# A minibinder against a bacterial nucleotidyltransferase substrate binding protein

The target was a bacterial nucleotidyltransferase substrate binding protein of the TIGR01987 family.

Target sequence: MKDLRLILWEIDKHLQRLLYAKEKIESWGELSPDFLKDNEKVETIDSFVLRFSKMQDSMGEKLFPQTLSSLGEEVRNKPFIDILNRLEQLELLDAKEWKKLRELRNLLTHTYPWEEEELIDNLREALKASERLKEIYEKFKEYLAKRGLPER

Starting binder: SEEEKKKKREEEEEVLERMDEIADKGIELVDAKRAGDEKKVKKLIKELKKELKDLEKEVKKVGNLDLEDLVDELVELIQDVIEEVEQ

Computed backbone of the complex, before any changes:
Amino acid sequence: MKDLRLILWEIDKHLQRLLYAKEKIESWGELSPDFLKDNEKVETIDSFVLRFSKMQDSMGEKLFPQTLSSLGEEVRNKPFIDILNRLEQLELLDAKEWKKLRELRNLLTHTYPWEEEELIDNLREALKASERLKEIYEKFKEYLAKRGLPER
Amino acid sequence: SEEEKKKKREEEEEVLERMDEIADKGIELVDAKRAGDEKKVKKLIKELKKELKDLEKEVKKVGNLDLEDLVDELVELIQDVIEEVEQ
Repeated sequence: MKDLRLILWEIDKHLQRLLYAKEKIESWGELSPDFLKDNEKVETIDSFVLRFSKMQDSMGEKLFPQTLSSLGEEVRNKPFIDILNRLEQLELLDAKEWKKLRELRNLLTHTYPWEEEELIDNLREALKASERLKEIYEKFKEYLAKRGLPER
Repeated sequence: SEEEKKKKREEEEEVLERMDEIADKGIELVDAKRAGDEKKVKKLIKELKKELKDLEKEVKKVGNLDLEDLVDELVELIQDVIEEVEQ
């Protein structure tokens, strides 16, 4: 079915924009709350946060269950923790690491604007974590590709 | 100018959001087909064809070639999904 191609295209798009924003942020030097006073820098940070969140959402809600479904496993009505544990059994991810990525995404999206130091600390952690997110995603693509998925 | 750059970025974000919505609807179309909900299948196909035409017009007005390439990829993927569902 062609929906796996569409799911991967969506995540690739999120990743490309995530990495673009990440590289721009890292080019500014050491992170500082002063960046939050520059509107163009804030727009770049917002883009990073949005794509960090959207990539994780698409992976968890679409890629993870669809990967198992592609192997012939039943995923309908399966709790997410069971999907995550099964993917860990397949060595596609570390369930504890994924939970940490989700926690960081939640912190980053719920930090109040007036808590500038906390926002910068969370952003610093998210920049590091985004590389792990990319590596997890690439492992899924490699796993699927070795099995001839997605179909052309 | 700064104002022109901001307006262009806003237009680009609108196109990106529209692409996300269309991709989600394409996935919903496959789900509807698997569920045997033929009424929903017909509705989603009709909506997707219209939304793709509108998206193609919108992205050309923005004038961002990288974004046009992304839209072209999405159009091809959605058309492939529709063709598979209709077969």

All structures and changes in binding described here were computed, not measured.

## Helix 1 and the target's basic side chains

The first candidate, L16Y, replaced a binder leucine that lay against target R17. If tested, it should come out ahead of the starting design. The tyrosine reached both K13 and R17 of the target, probably because its ring offered their long side chains a broader surface, and binder K33 gained contact with target M1. This candidate became the reference, the best design so far, on which further mutations were made and judged.

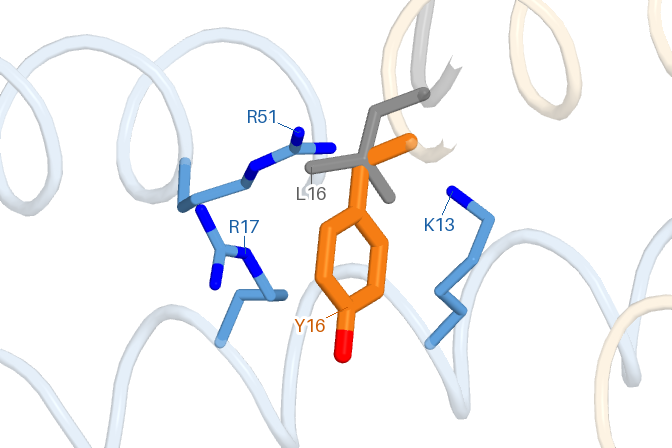
L16Y beside target K13, R17 and R51, with the old side chain gray, the new one orange and target residues blue. These views use one predicted model apiece and draw its polar contacts as dashes; the text counts only contacts that most of the models share.

D24P removed an aspartate that formed a salt bridge with target K62 while sitting near the like charge of target E10. It was predicted to make binding far weaker and was dropped. No reliable complex emerged; proline probably disrupted helix 1 as well as removing the bridge.

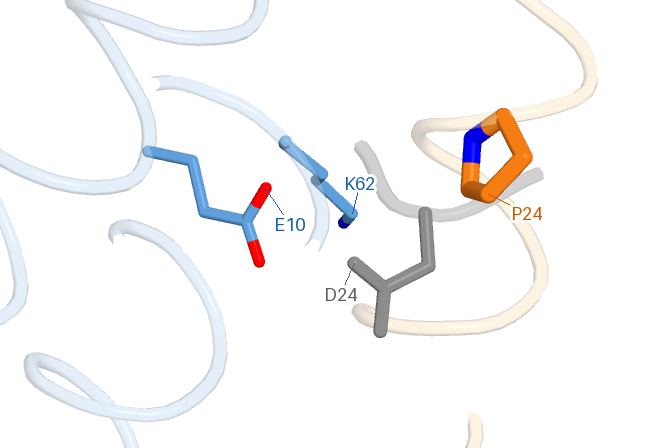
D24P with target E10 and K62.

Y16F+M19L+D20E changed three residues that met target K13: Y16 also touched target R17, M19 touched target W9, and D20 paired with target R51. Predicted binding was impaired, so the reference stood. F16 shifted to target R17 and R51, L19 only grazed W9, and E20 met target H14 while bridging R51 and K54. Looser packing around target W9 and K13 may explain the loss, though no mutation was isolated.

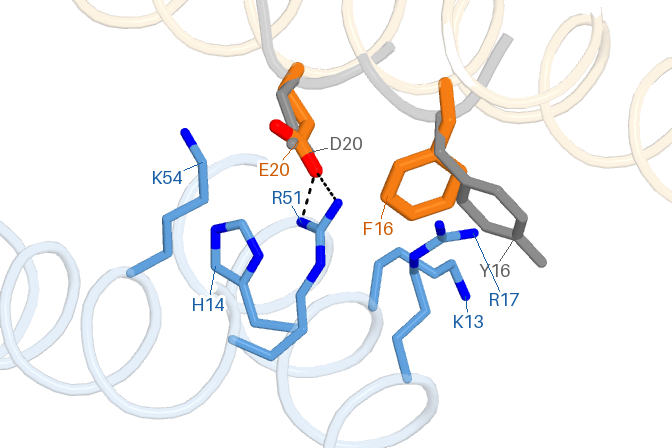
D20E and Y16F with target K13, H14, R17, R51 and K54.

## Helix 3 along target W9 and K2

E73D shortened a glutamate that hydrogen-bonded to target W9. In this binder it reduced predicted binding and was set aside. Aspartate scarcely reached the tryptophan, suggesting that the bond needed glutamate's extra methylene.

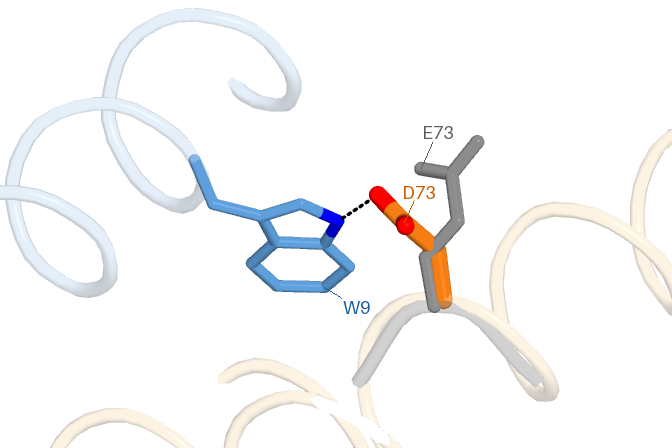
E73D with target W9.

V81S replaced a valine resting against target K2. In a test, it would be expected to fall behind the reference, and it was not kept. Serine made little contact, probably being too small and polar to cover the lysine's hydrocarbon stem.

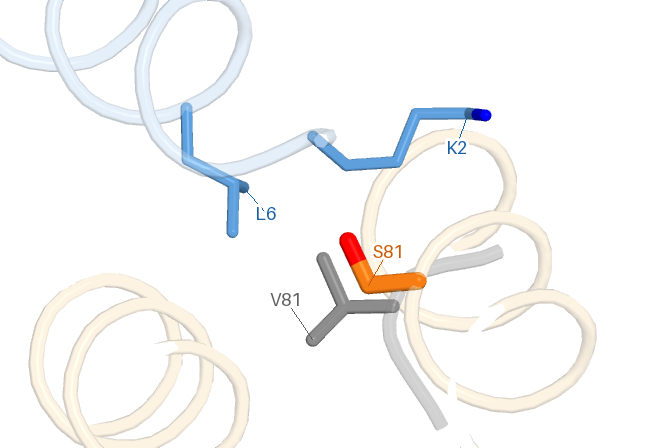
V81S with target K2 and L6.

## Charged and nonpolar positions along helix 1

Y16M+D20E+D24N altered the tyrosine on target K13 and R17, the aspartate bridging target K13 and R51, and the aspartate bridging target K62. Together they made computed binding far weaker and were discarded. With no dependable pose, the cause remained uncertain, although losing both an aromatic ring and a negative charge plausibly suited this basic surface poorly.

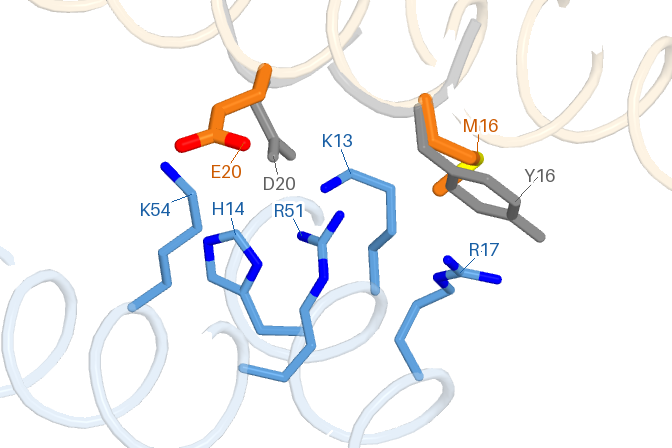
D20E and Y16M, laid onto the reference pose, with target K13, H14, R17, R51 and K54.

E21K reversed the charge of a residue with no lasting target contact. Predicted binding was preserved, and the reference stayed. The lysine also found no partner, and binder K33 lost its contact with target M1, which apparently mattered little.

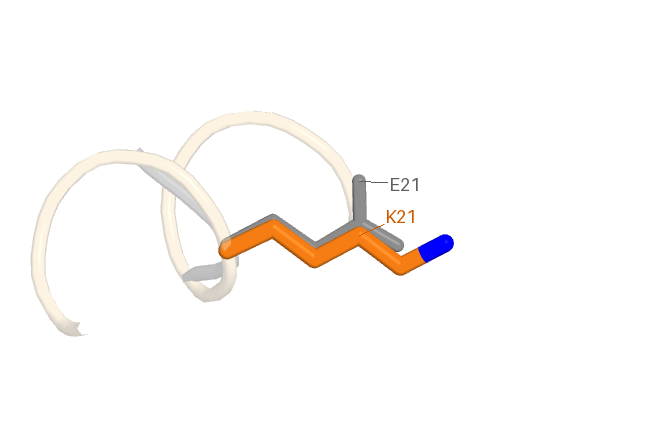
E21K, with no target residue near enough to draw.

A23K+V30I+R34A changed an alanine that grazed target L6, W9 and E10, a valine against target M1 and D3, and an arginine that touched M1 and paired with D3. The combination sharply reduced predicted binding and was dropped. No credible complex was found. Lysine may have crowded a partly nonpolar site while R34A removed a salt bridge, but the effects could not be separated.

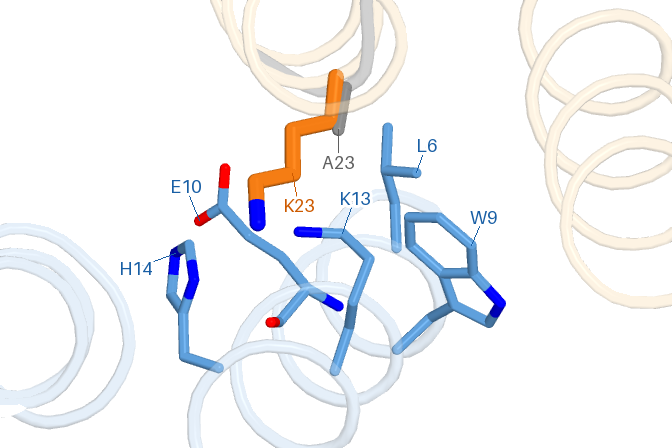
A23K, laid onto the reference pose, with target L6, W9, E10, K13 and H14.

R9H+V30R+E73L replaced an arginine that brushed target E43, the valine on target M1 and D3, and the glutamate bonded to target W9. If tested, it should trail far behind the reference, which was retained. H9 had no stable partner, while R30 bonded to the backbone of target M1 and paired with D3. L73 touched target W9 without a hydrogen bond, binder I27 lost target I7 and K62, and binder K33 lost M1. These losses may have outweighed the new polar contacts.

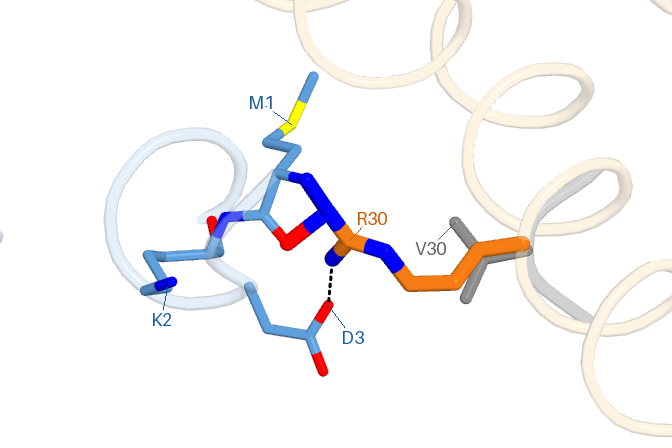
V30R with target M1, K2 and D3, the old binder laid onto the new pose.

E13A removed a salt bridge to target R17. It made predicted binding no different and was not adopted. Alanine had no consistent contact, so the bridge probably contributed little, as is common for ion pairs exposed to water.

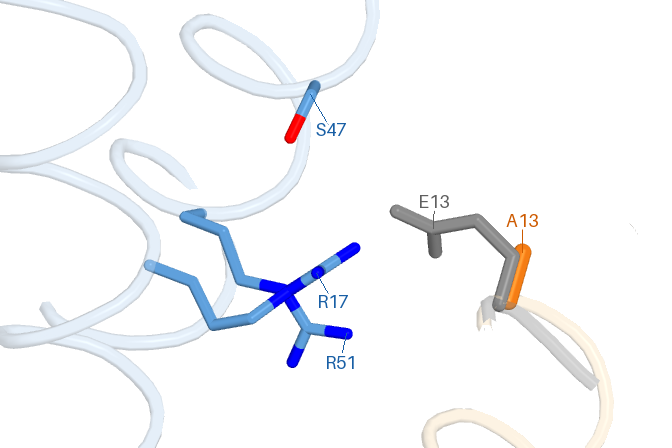
E13A with target R17, S47 and R51.

V15A+A23I+I27L changed a valine without regular target contact, the alanine grazing target L6, W9 and E10, and an isoleucine against target L6, I7 and K62. Predicted binding was improved, and this became the reference. A15 remained out of contact, I23 settled against all three of alanine's neighbors, and L27 added target D3. Binder D20 traded target R51 for K54 and approached E10, binder E13 picked up R51, and binder M19 and K33 lost target W9 and M1, respectively. Fuller packing around target L6 was a likely cause, though no single mutation could be credited.

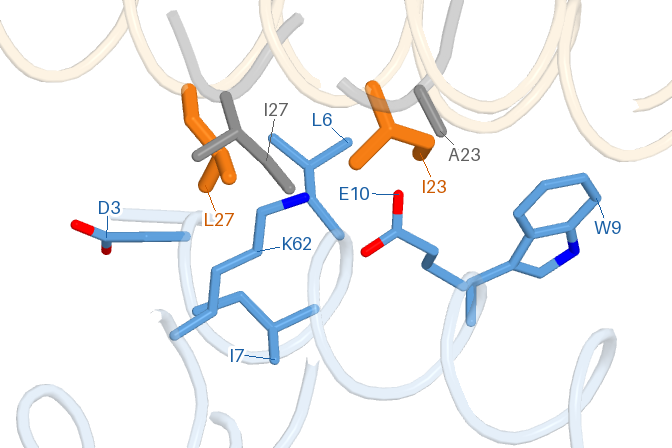
I27L and A23I with target D3, L6, I7, W9, E10 and K62.

V30L enlarged a valine that now touched only target M1. It boosted predicted binding and joined the reference. Leucine spanned target M1, K2 and D3, and binder M19 regained target W9. The longer side chain probably covered the target's N-terminus more fully.

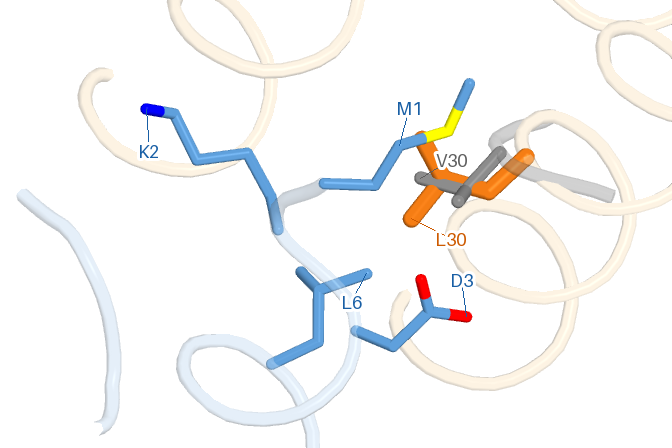
V30L with target M1, K2, D3 and L6.

## Around target K13 and the ends of the interface

L70Q replaced a helix 3 leucine lying on target W9 and K13. In a test it should finish level with the reference, which stayed unchanged. Glutamine kept target K13 and hydrogen-bonded to R17, and binder E73 paired with K13. These gains may have offset lost packing on target W9 and the contacts shed by binder E13 and Y16.

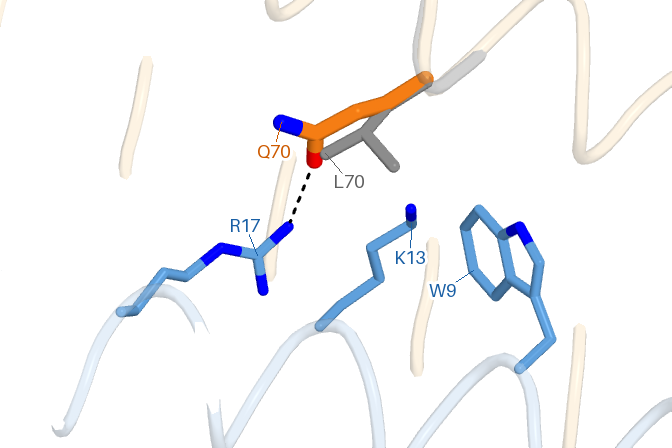
L70Q with target W9, K13 and R17.

K6M changed a helix 1 lysine with no persistent target contact. It made essentially no difference to computed binding and was left out. Methionine merely brushed target E43, probably too lightly to matter.

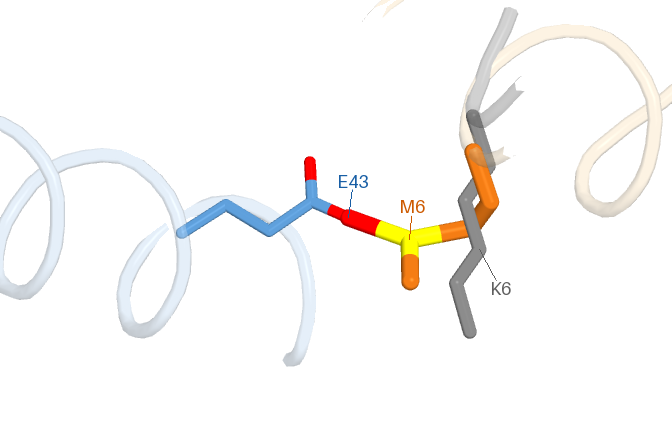
K6M with target E43.

M19R replaced the methionine lying across target W9 and K13. Predicted binding was severely impaired, and methionine stayed. No trustworthy pose resulted; a positive charge beside target K13, in place of nonpolar packing, was a plausible cause.

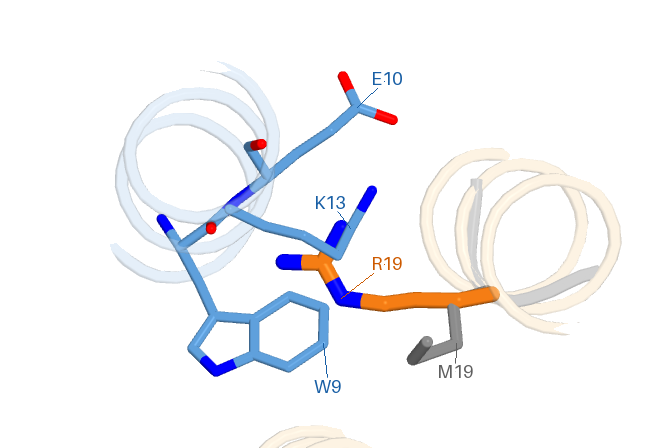
M19R, laid onto the reference pose, with target W9, E10 and K13.

D20R reversed a charge that bridged target K13 and K54 and lay near target E10. It reduced predicted binding and was not kept. Arginine lost both bridges and sat near target K54 and K62, where repulsion was likely. Binder Y16 and M19 also lost packing.

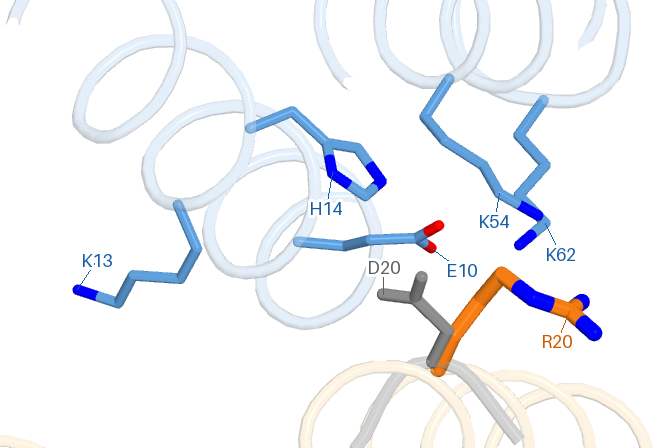
D20R with target E10, K13, H14, K54 and K62.

E84D shortened a helix 3 glutamate that touched target M1 and paired with K2. If tested, it should roughly match the reference, so it was not carried forward. Aspartate kept only the salt bridge, suggesting that this position's contact with target M1 was dispensable.

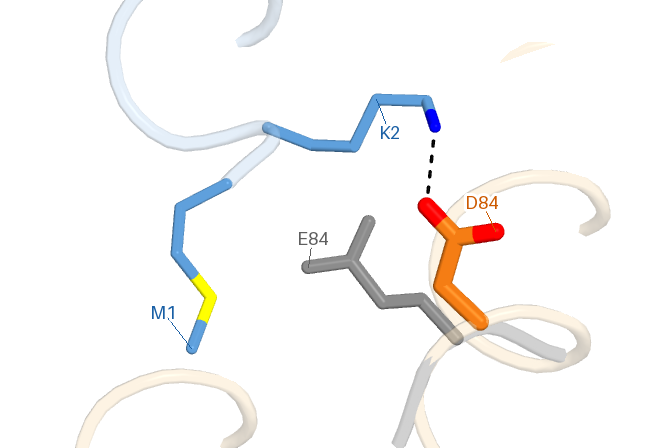
E84D with target M1 and K2.

## The whole interface

The best design carried V15A+L16Y+A23I+I27L+V30L. It was predicted to bind far better than the start, with a confidently modelled interface.

Final sequence: SEEEKKKKREEEEEAYERMDEIIDKGLELLDAKRAGDEKKVKKLIKELKKELKDLEKEVKKVGNLDLEDLVDELVELIQDVIEEVEQ

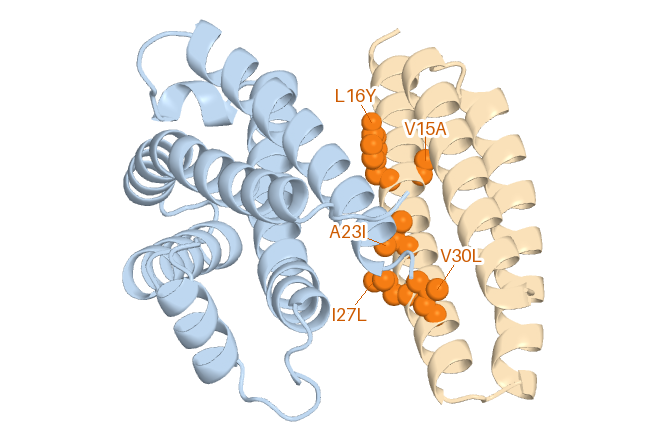
The final complex, with the target pale blue, the binder pale orange and side chains that differ from the start as orange spheres.

The predictions favored a nonpolar stripe on binder helix 1: tyrosine at 16 against target K13 and R17, methionine at 19 on target W9, isoleucine at 23 together with leucine at 27 around target L6, and leucine at 30 over the target's N-terminus. Beside it, they favored aspartates at 20 and 24 facing the target's lysines. On helix 3, they preferred glutamate at 73, long enough to bond to target W9, and valine at 81 against target K2.

Binder positions 6, 13, 21, 70 and 84 tolerated the one substitution tried at each. The predictions argued against proline at 24, arginine at 19 or 20, and shorter side chains at 73 or 81.